Interviewer: The target is a bacterial HTH arsR-type domain-containing protein: MSKSSHIEISELLAPDRLSDVAELFKAMGEPTRLGLMCLLLDGEQRVGDMAERLEHTPSAVSHQLRFLRGMHLVKARRDGSSIYYSLADDHVWSLVQVAYEHAEEPRRGR

The starting antibody Fv is: VH: EVQLQQSGPELVKPGASVKISCKASGYTFTGYAINWVKQSHGKNLEWIGLIYPRNGNTRYNQKFKGKATLTVDKSSRTAYMELLSLTSEDSAVYYCARSRVVEPYFDVWGAGTTVTVSS VL: DIQMTQTTSSLSASLGDRVTISCRASQDISKYLHWYQQKPDGTVNLLIFYASKLHSGVPSRFSGSGSGTDYSLTISNLEQEDIATYFCQQTYRDPWTFGGGTKLEIK

Modelled complex:
Amino acid sequence: MSKSSHIEISELLAPDRLSDVAELFKAMGEPTRLGLMCLLLDGEQRVGDMAERLEHTPSAVSHQLRFLRGMHLVKARRDGSSIYYSLADDHVWSLVQVAYEHAEEPRRGR
Amino acid sequence: EVQLQQSGPELVKPGASVKISCKASGYTFTGYAINWVKQSHGKNLEWIGLIYPRNGNTRYNQKFKGKATLTVDKSSRTAYMELLSLTSEDSAVYYCARSRVVEPYFDVWGAGTTVTVSS
Amino acid sequence: DIQMTQTTSSLSASLGDRVTISCRASQDISKYLHWYQQKPDGTVNLLIFYASKLHSGVPSRFSGSGSGTDYSLTISNLEQEDIATYFCQQTYRDPWTFGGGTKLEIK
Repeated sequence: MSKSSHIEISELLAPDRLSDVAELFKAMGEPTRLGLMCLLLDGEQRVGDMAERLEHTPSAVSHQLRFLRGMHLVKARRDGSSIYYSLADDHVWSLVQVAYEHAEEPRRGR
Repeated sequence: EVQLQQSGPELVKPGASVKISCKASGYTFTGYAINWVKQSHGKNLEWIGLIYPRNGNTRYNQKFKGKATLTVDKSSRTAYMELLSLTSEDSAVYYCARSRVVEPYFDVWGAGTTVTVSS
Repeated sequence: DIQMTQTTSSLSASLGDRVTISCRASQDISKYLHWYQQKPDGTVNLLIFYASKLHSGVPSRFSGSGSGTDYSLTISNLEQEDIATYFCQQTYRDPWTFGGGTKLEIK
């Protein structure tokens, strides 16, 4: 009996789908960008306030946030002369939160 | 006004379970974690665990795994803790308290729920 | 687990006094130390977070200090409403833990 029960891994994952997911992790894997995303776990933040908390210039923080926005990981809201950022959606929020939680597990001691 | 309103006192028998509630108002419910704290003999505070309403993820003090189960209902803005297989050791006042994710201090507390386990 | 020790379980002081409540951690907690006030009716309020930052609405007669393993809460110019039990908490490592409390009474 010849059953086609064996499915190649490449058939389970569309080639462009895997690449898109990999680029998502690459975007998040840089410490400054990850730090910004962690601050946003606590809600919407002004660029100036984020810059102060991470001890970076507003220009440097704005650059990283624009990159993250282009990757659809954060979104911006304008209010007068101020720009506020938040995580793009609940999936992104959960991804960052779970990663943060997992990284803490080795610190729970023996 | 930011408030966490806890359900009333519970008198239960050993071996039973109890589910107590913590209803949030005055803030964005999914923006904060809900923590649960046990106070024994009016003195000792013990962190039981937390739940993130946004995704339902939980973190437990290992001491309370198997004893406590944390859940949320986002539509009613209510967090729940169920205590299983009650013994006299579980008689205590139980608080809920909210915290930020990366700034984990408890800035608002409920009034507490007294659970009394007696035969 | 990180043990939080408040060696003074209760103390008495007079109105207008200055008191200091100590809290020691079993290891360095990098100022992830918070102070709470529990009133006699059971109401719990945040006073100080990250060792020294005053929570919104808390009177300035409350202050916190410390680093590493040794932390303290100072209450100056004691008032009747300060009758309470004071707890420290660390949130540096799981499980988050509290000190045993210091009950403050006013003569």

Where do they meet?

Designer: At a mostly helical site. Each chain is numbered sequentially, with HC for heavy and LC for light. HC CDR-H2 faces target Asp90, Trp93, Ser94, Gln97 and Glu101, while CDR-H3 meets target Leu41, Asp42, Arg53 and Trp93. LC CDR-L3 reaches target Arg107 and Arg108. All structures and binding effects here are predictions from modelled interfaces, not measurements.

Interviewer: What does HC V101I+V102Y do?

Designer: It ranks worse. Both valines pack against target Leu41 and hydrogen-bond to Asp42 through their backbones. Larger side chains may crowd that fit, but the variant's placement is too uncertain to tell.

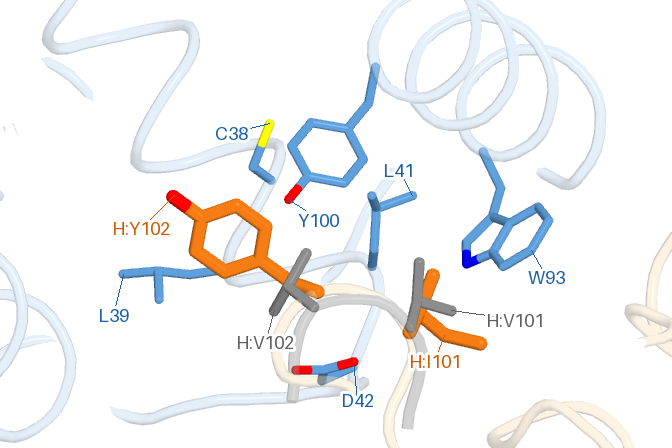
HC V101I+V102Y near target Leu41, Asp42 and Trp93, with old side chains gray, new ones orange and target residues blue. Here and below, any dashes link polar atoms that lie close in one sampled model; some don't hold up in repeat predictions, and the text doesn't count them.

Interviewer: And LC D94Q+P95F?

Designer: Predicted binding is stronger, and this becomes the parent sequence. LC Asp94 forms a salt bridge with target Arg108, whereas Gln94 rests against Glu105. Neither residue at LC 95 makes steady contact. The pose shifts, separating HC Arg59 from target Arg108 and LC Arg93 from target Arg107. Less repulsion may help, though neither substitution can be credited alone.

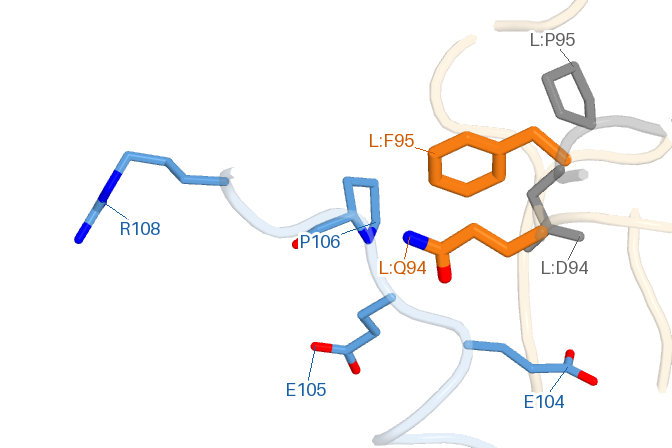
LC D94Q+P95F with target Glu104, Glu105, Pro106 and Arg108.

Interviewer: How does HC R54M+V101L compare with that parent?

Designer: Computed binding goes down. HC Met54 still lies against target Asp90 and Trp93 but cannot form arginine's salt bridge to Asp90. HC Leu101 keeps target Leu41 and Tyr100 but loses Trp93. Either loss could matter, despite a new contact between HC Val102 and target Leu39.

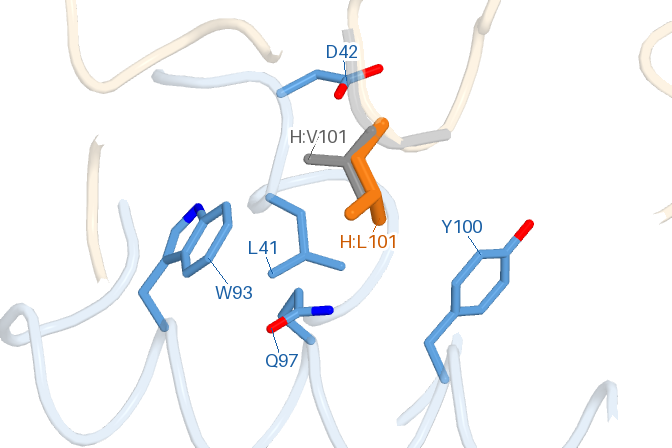
HC V101L with target Leu41, Asp42, Trp93, Gln97 and Tyr100.

Interviewer: What about HC N55S+E103Y?

Designer: It ranks far worse, and no reliable binding arrangement emerges. In the parent, HC Asn55 hydrogen-bonds to target Ser94 and Gln97, and HC Glu103 pairs with target Arg53. Serine may be too short for those bonds, and tyrosine lacks the charge.

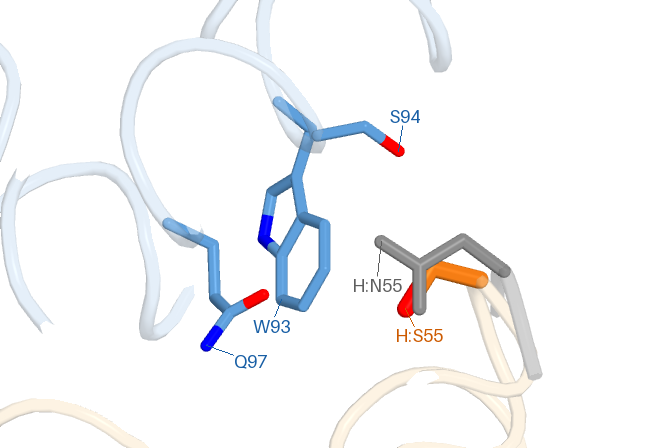
HC N55S with target Trp93, Ser94 and Gln97.

Interviewer: Next, HC N57T+R100L?

Designer: The pair is predicted to be tolerated, ranking about level, so the parent stays. HC Thr57 touches target Gln97 where asparagine hydrogen-bonds to it. HC Leu100 keeps contact with target Asp42 but loses arginine's bond to its backbone. Packing may be an adequate replacement for these particular bonds.

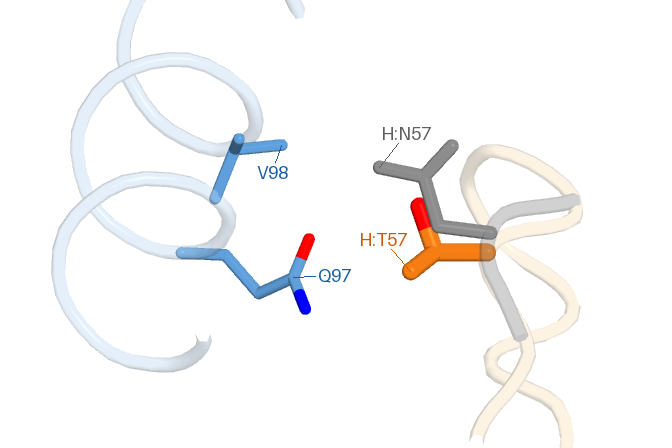
HC N57T with target Gln97 and Val98.

Interviewer: What follows from HC Y52D+R100N?

Designer: A far poorer predicted binder, whose position on the target is unresolved. HC Tyr52 normally lays its ring against target Trp93 and Gln97. Aspartate offers a small charged group instead, probably a poor match for tryptophan. Shortening HC Arg100 may also disturb its contact with target Asp42.

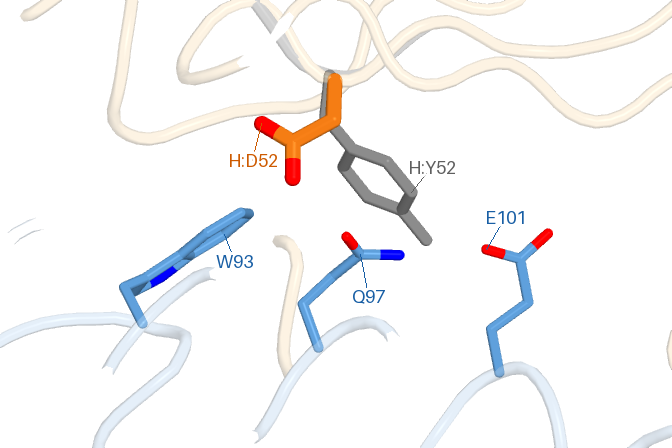
HC Y52D, laid onto the parent's pose, with target Trp93, Gln97 and Glu101.

Interviewer: And LC Y50E+F95Y?

Designer: This ranks better and is carried forward. LC Tyr95 packs against target Pro106, where phenylalanine has no consistent partner; aromatic rings often sit well on proline. LC 50 makes no steady contact before or after. HC Arg100 also gains a salt bridge to target Asp42, and HC Val102 reaches target Leu39, so some benefit may be indirect.

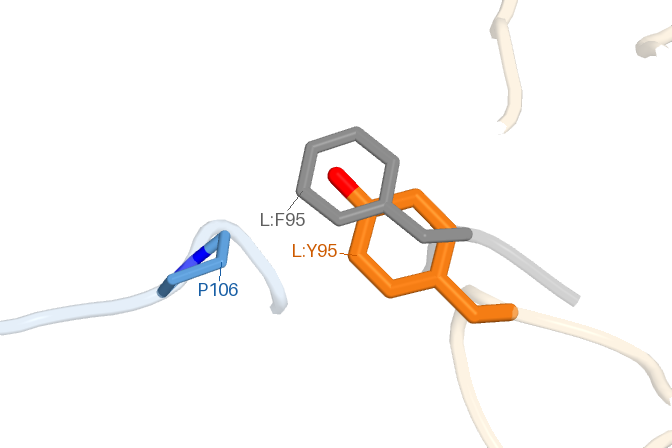
LC F95Y with target Pro106.

Interviewer: How does HC Y52F+N55L fare?

Designer: Predicted binding is far weaker. Phenylalanine keeps the ring that meets target Trp93 and Gln97, dropping only the hydroxyl, while leucine cannot make HC Asn55's hydrogen bonds to target Ser94 and Gln97. That points toward position 55, but only as an inference, since both change together and the modelled complex is unreliable.

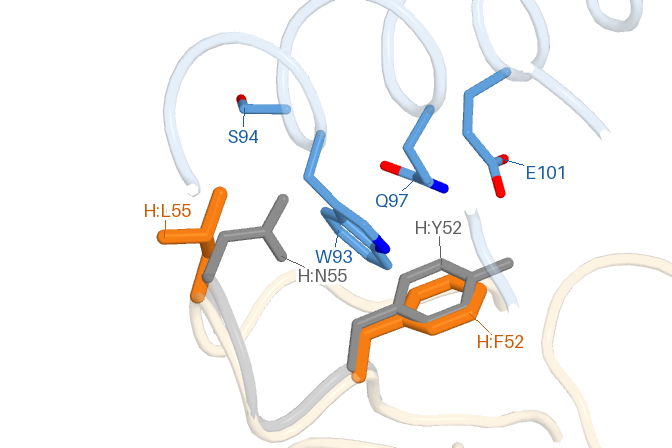
HC Y52F+N55L with target Trp93, Ser94, Gln97 and Glu101.

Interviewer: What happens with HC V102S + LC Q94W?

Designer: It is predicted to be damaging. HC Ser102 adds a hydrogen bond to target Asp42 and touches Cys38, but gives up valine's nonpolar contacts with Leu39 and Leu41. LC Trp94 meets target Glu104 and Arg108 while losing glutamine's bond to the Glu101 backbone. LC Lys53 also approaches the like-charged target Arg53. The gains apparently fail to cover these costs.

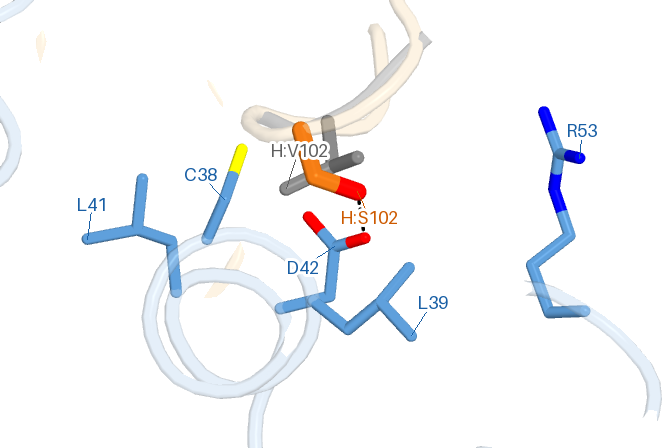
HC V102S with target Cys38, Leu39, Leu41, Asp42 and Arg53.

Interviewer: And LC E50Y+Q94I?

Designer: Computed binding is about unchanged, and the parent is kept. LC Ile94 trades the bond to target Glu101 for packing against Glu105, retaining Glu104. The restored LC Tyr50 again has no steady partner. Elsewhere, the HC Arg100 salt bridge is lost, while HC Val101 and Val102 pick up target Tyr100. These changes may roughly cancel.

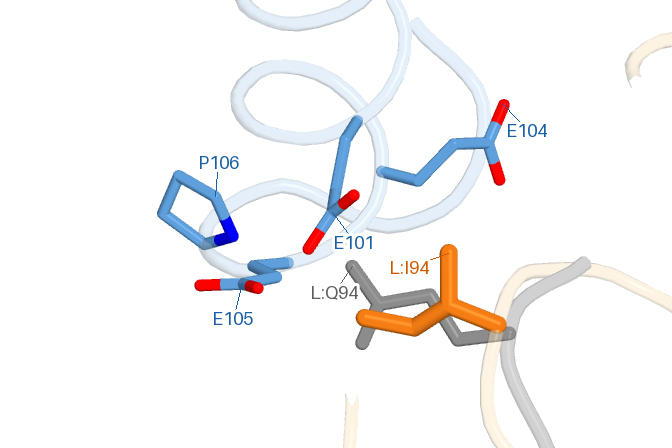
LC Q94I with target Glu101, Glu104, Glu105 and Pro106.

Interviewer: What does HC R54S do by itself?

Designer: Predicted binding is weaker. Serine still touches target Trp93 but loses both packing and the salt bridge with Asp90. Methionine also lacks that bridge in the earlier paired step, so the long, positive side chain appears to matter.

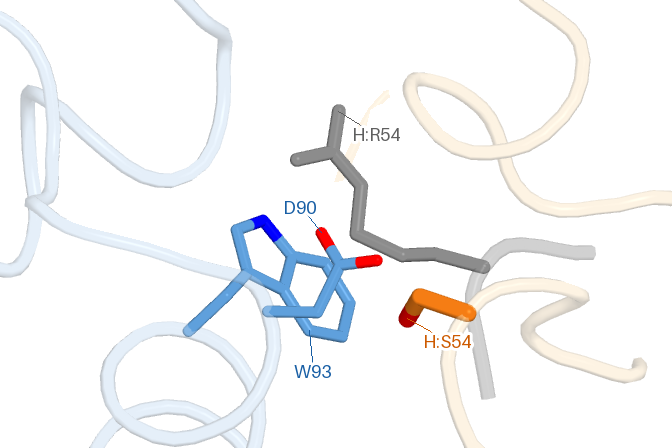
HC R54S with target Asp90 and Trp93.

Interviewer: Now HC Y52H+R59S?

Designer: That ranks worse. The smaller ring of HC His52 keeps target Trp93 but loses Gln97. HC Ser59 only grazes target Glu101, where arginine forms a salt bridge. HC Arg100's bridge to target Asp42 and LC Gln94's bond to target Glu101 go too, suggesting the disturbance spreads.

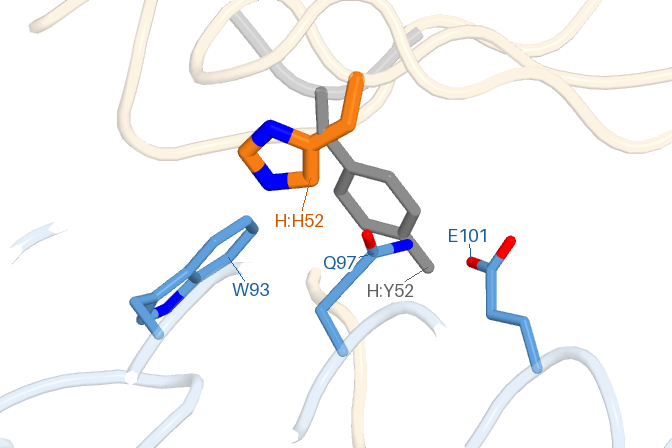
HC Y52H with target Trp93, Gln97 and Glu101.

Interviewer: How about HC Y52N+N55W?

Designer: Computed binding goes far down, leaving no trustworthy pose to inspect. The substitutions remove the ring lying on target Trp93 and Gln97, and put a bulky one where a compact amide bonds to Ser94 and Gln97. The patch plausibly needs aromatic and polar groups in their original places.

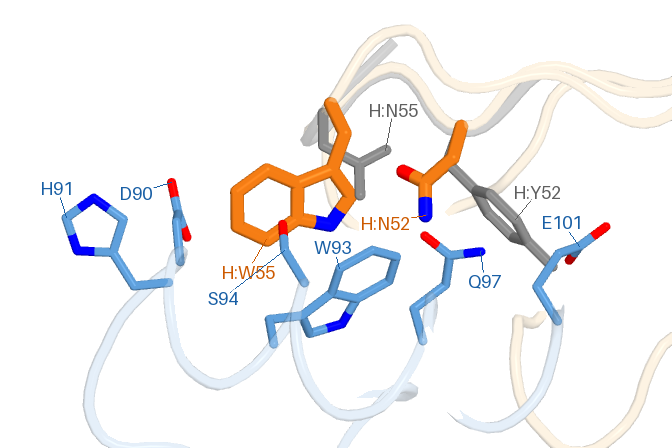
HC Y52N+N55W, laid onto the parent's pose, with target Asp90, Trp93, Ser94 and Gln97 among the residues drawn.

Interviewer: And LC Q94Y alone?

Designer: It is predicted to be advantageous and becomes the parent sequence. Glutamine bonds to the backbone of target Glu101 and touches Glu104. Tyrosine also hydrogen-bonds to Glu101, but spreads across Glu101, Glu104, Glu105 and Pro106. A broad ring with a polar tip seems to suit this acidic stretch. Size alone may not suffice, since the paired step with tryptophan ranks worse.

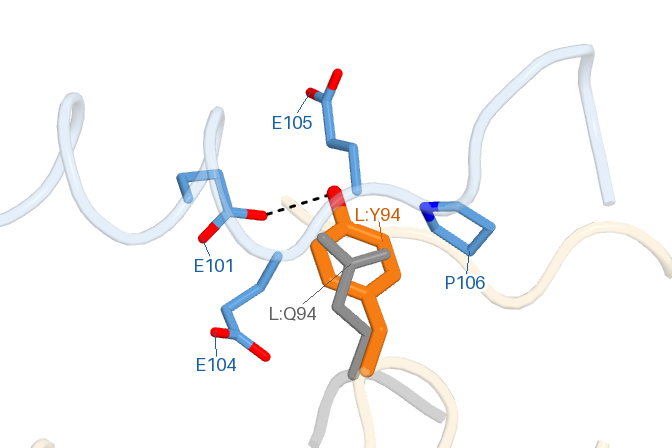
LC Q94Y with target Glu101, Glu104, Glu105 and Pro106.

Interviewer: What comes of HC R59K+E103D?

Designer: A poorer predicted binder, although both charges are conserved. HC Lys59 still pairs with target Glu101, and HC Asp103 with target Arg53. However, the shorter acid sits near the negative target Asp42, HC Val102 loses target Leu41, and LC Tyr94 loses its hydrogen bond. Geometry seems to count alongside charge.

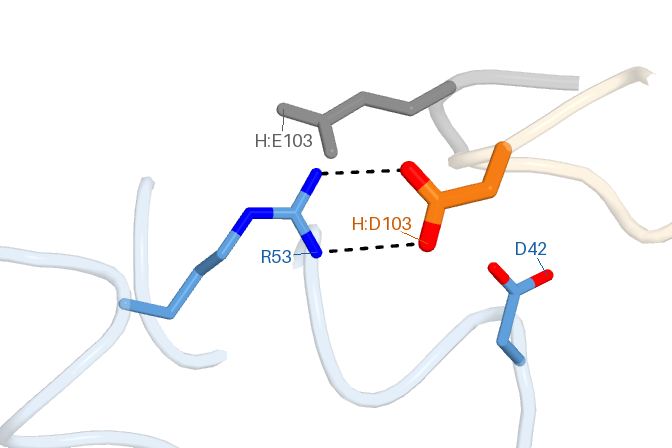
HC E103D with target Asp42 and Arg53.

Interviewer: And HC R100N+V102K?

Designer: It ranks far worse. HC Asn100 hardly reaches target Asp42, so the salt bridge disappears. HC Lys102 keeps target Cys38 and the backbone bond to Asp42, but no longer packs against Leu39, Leu41 or Asp42. A long, charged side chain probably fits this largely nonpolar patch badly.

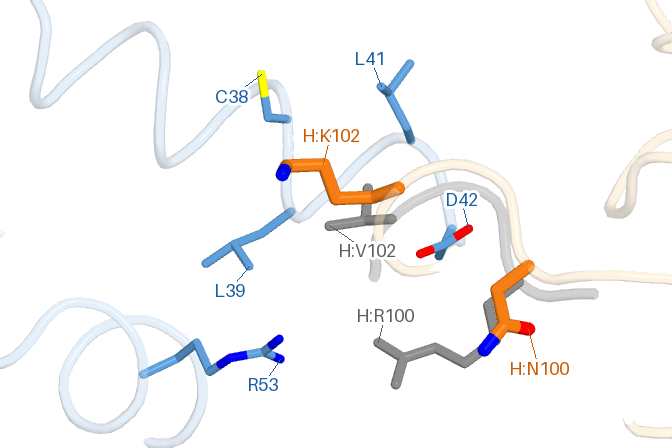
HC R100N+V102K with target Cys38, Leu39, Leu41, Asp42 and Arg53.

Interviewer: Which design is best overall?

Designer: The one carrying LC Y50E+D94Y+P95Y, with HC unchanged. It ranks far better than the start, with moderate confidence in its predicted interface. Its sequence is: VH: EVQLQQSGPELVKPGASVKISCKASGYTFTGYAINWVKQSHGKNLEWIGLIYPRNGNTRYNQKFKGKATLTVDKSSRTAYMELLSLTSEDSAVYYCARSRVVEPYFDVWGAGTTVTVSS VL: DIQMTQTTSSLSASLGDRVTISCRASQDISKYLHWYQQKPDGTVNLLIFEASKLHSGVPSRFSGSGSGTDYSLTISNLEQEDIATYFCQQTYRYYWTFGGGTKLEIK

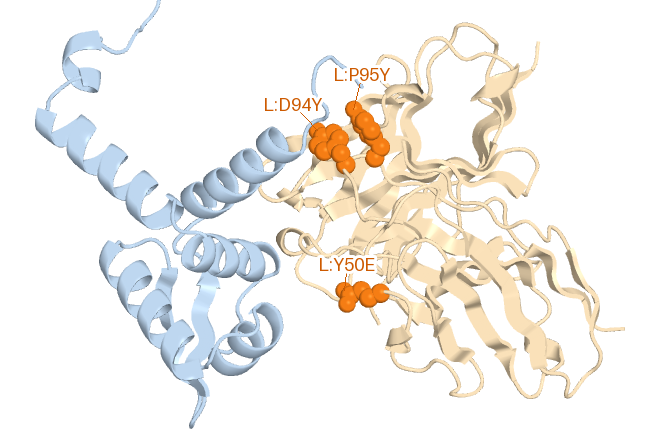
The whole final complex, with the target pale blue, the binder pale orange and side chains that differ from the start as orange spheres.

Interviewer: So what does this target want from a binder?

Designer: The predictions favor keeping the HC core: Tyr52's ring against target Trp93 and Gln97, Asn55's amide bonding to Ser94 and Gln97, and compact valines at HC 101 and 102 beside target Leu41 and Asp42. Around it, they favor matched charges of the right reach: HC Arg54 with target Asp90, HC Arg59 with target Glu101, and HC Glu103 with target Arg53. HC Arg100 pairs with target Asp42, though leucine there is tolerated together with HC Thr57.

The room for improvement appears in CDR-L3, where tyrosines at LC 94 and 95 cover the target from Glu101 to Pro106. LC Glu50 has no steady contact, and its contribution is unclear.

The predictions argue against shrinking the HC 52 ring, replacing HC Asn55, removing salt bridges in CDR-H2, or putting bulky or polar side chains at HC 102. Most of those warnings rest on paired substitutions; only HC R54S and LC Q94Y show the predicted effect of one position alone.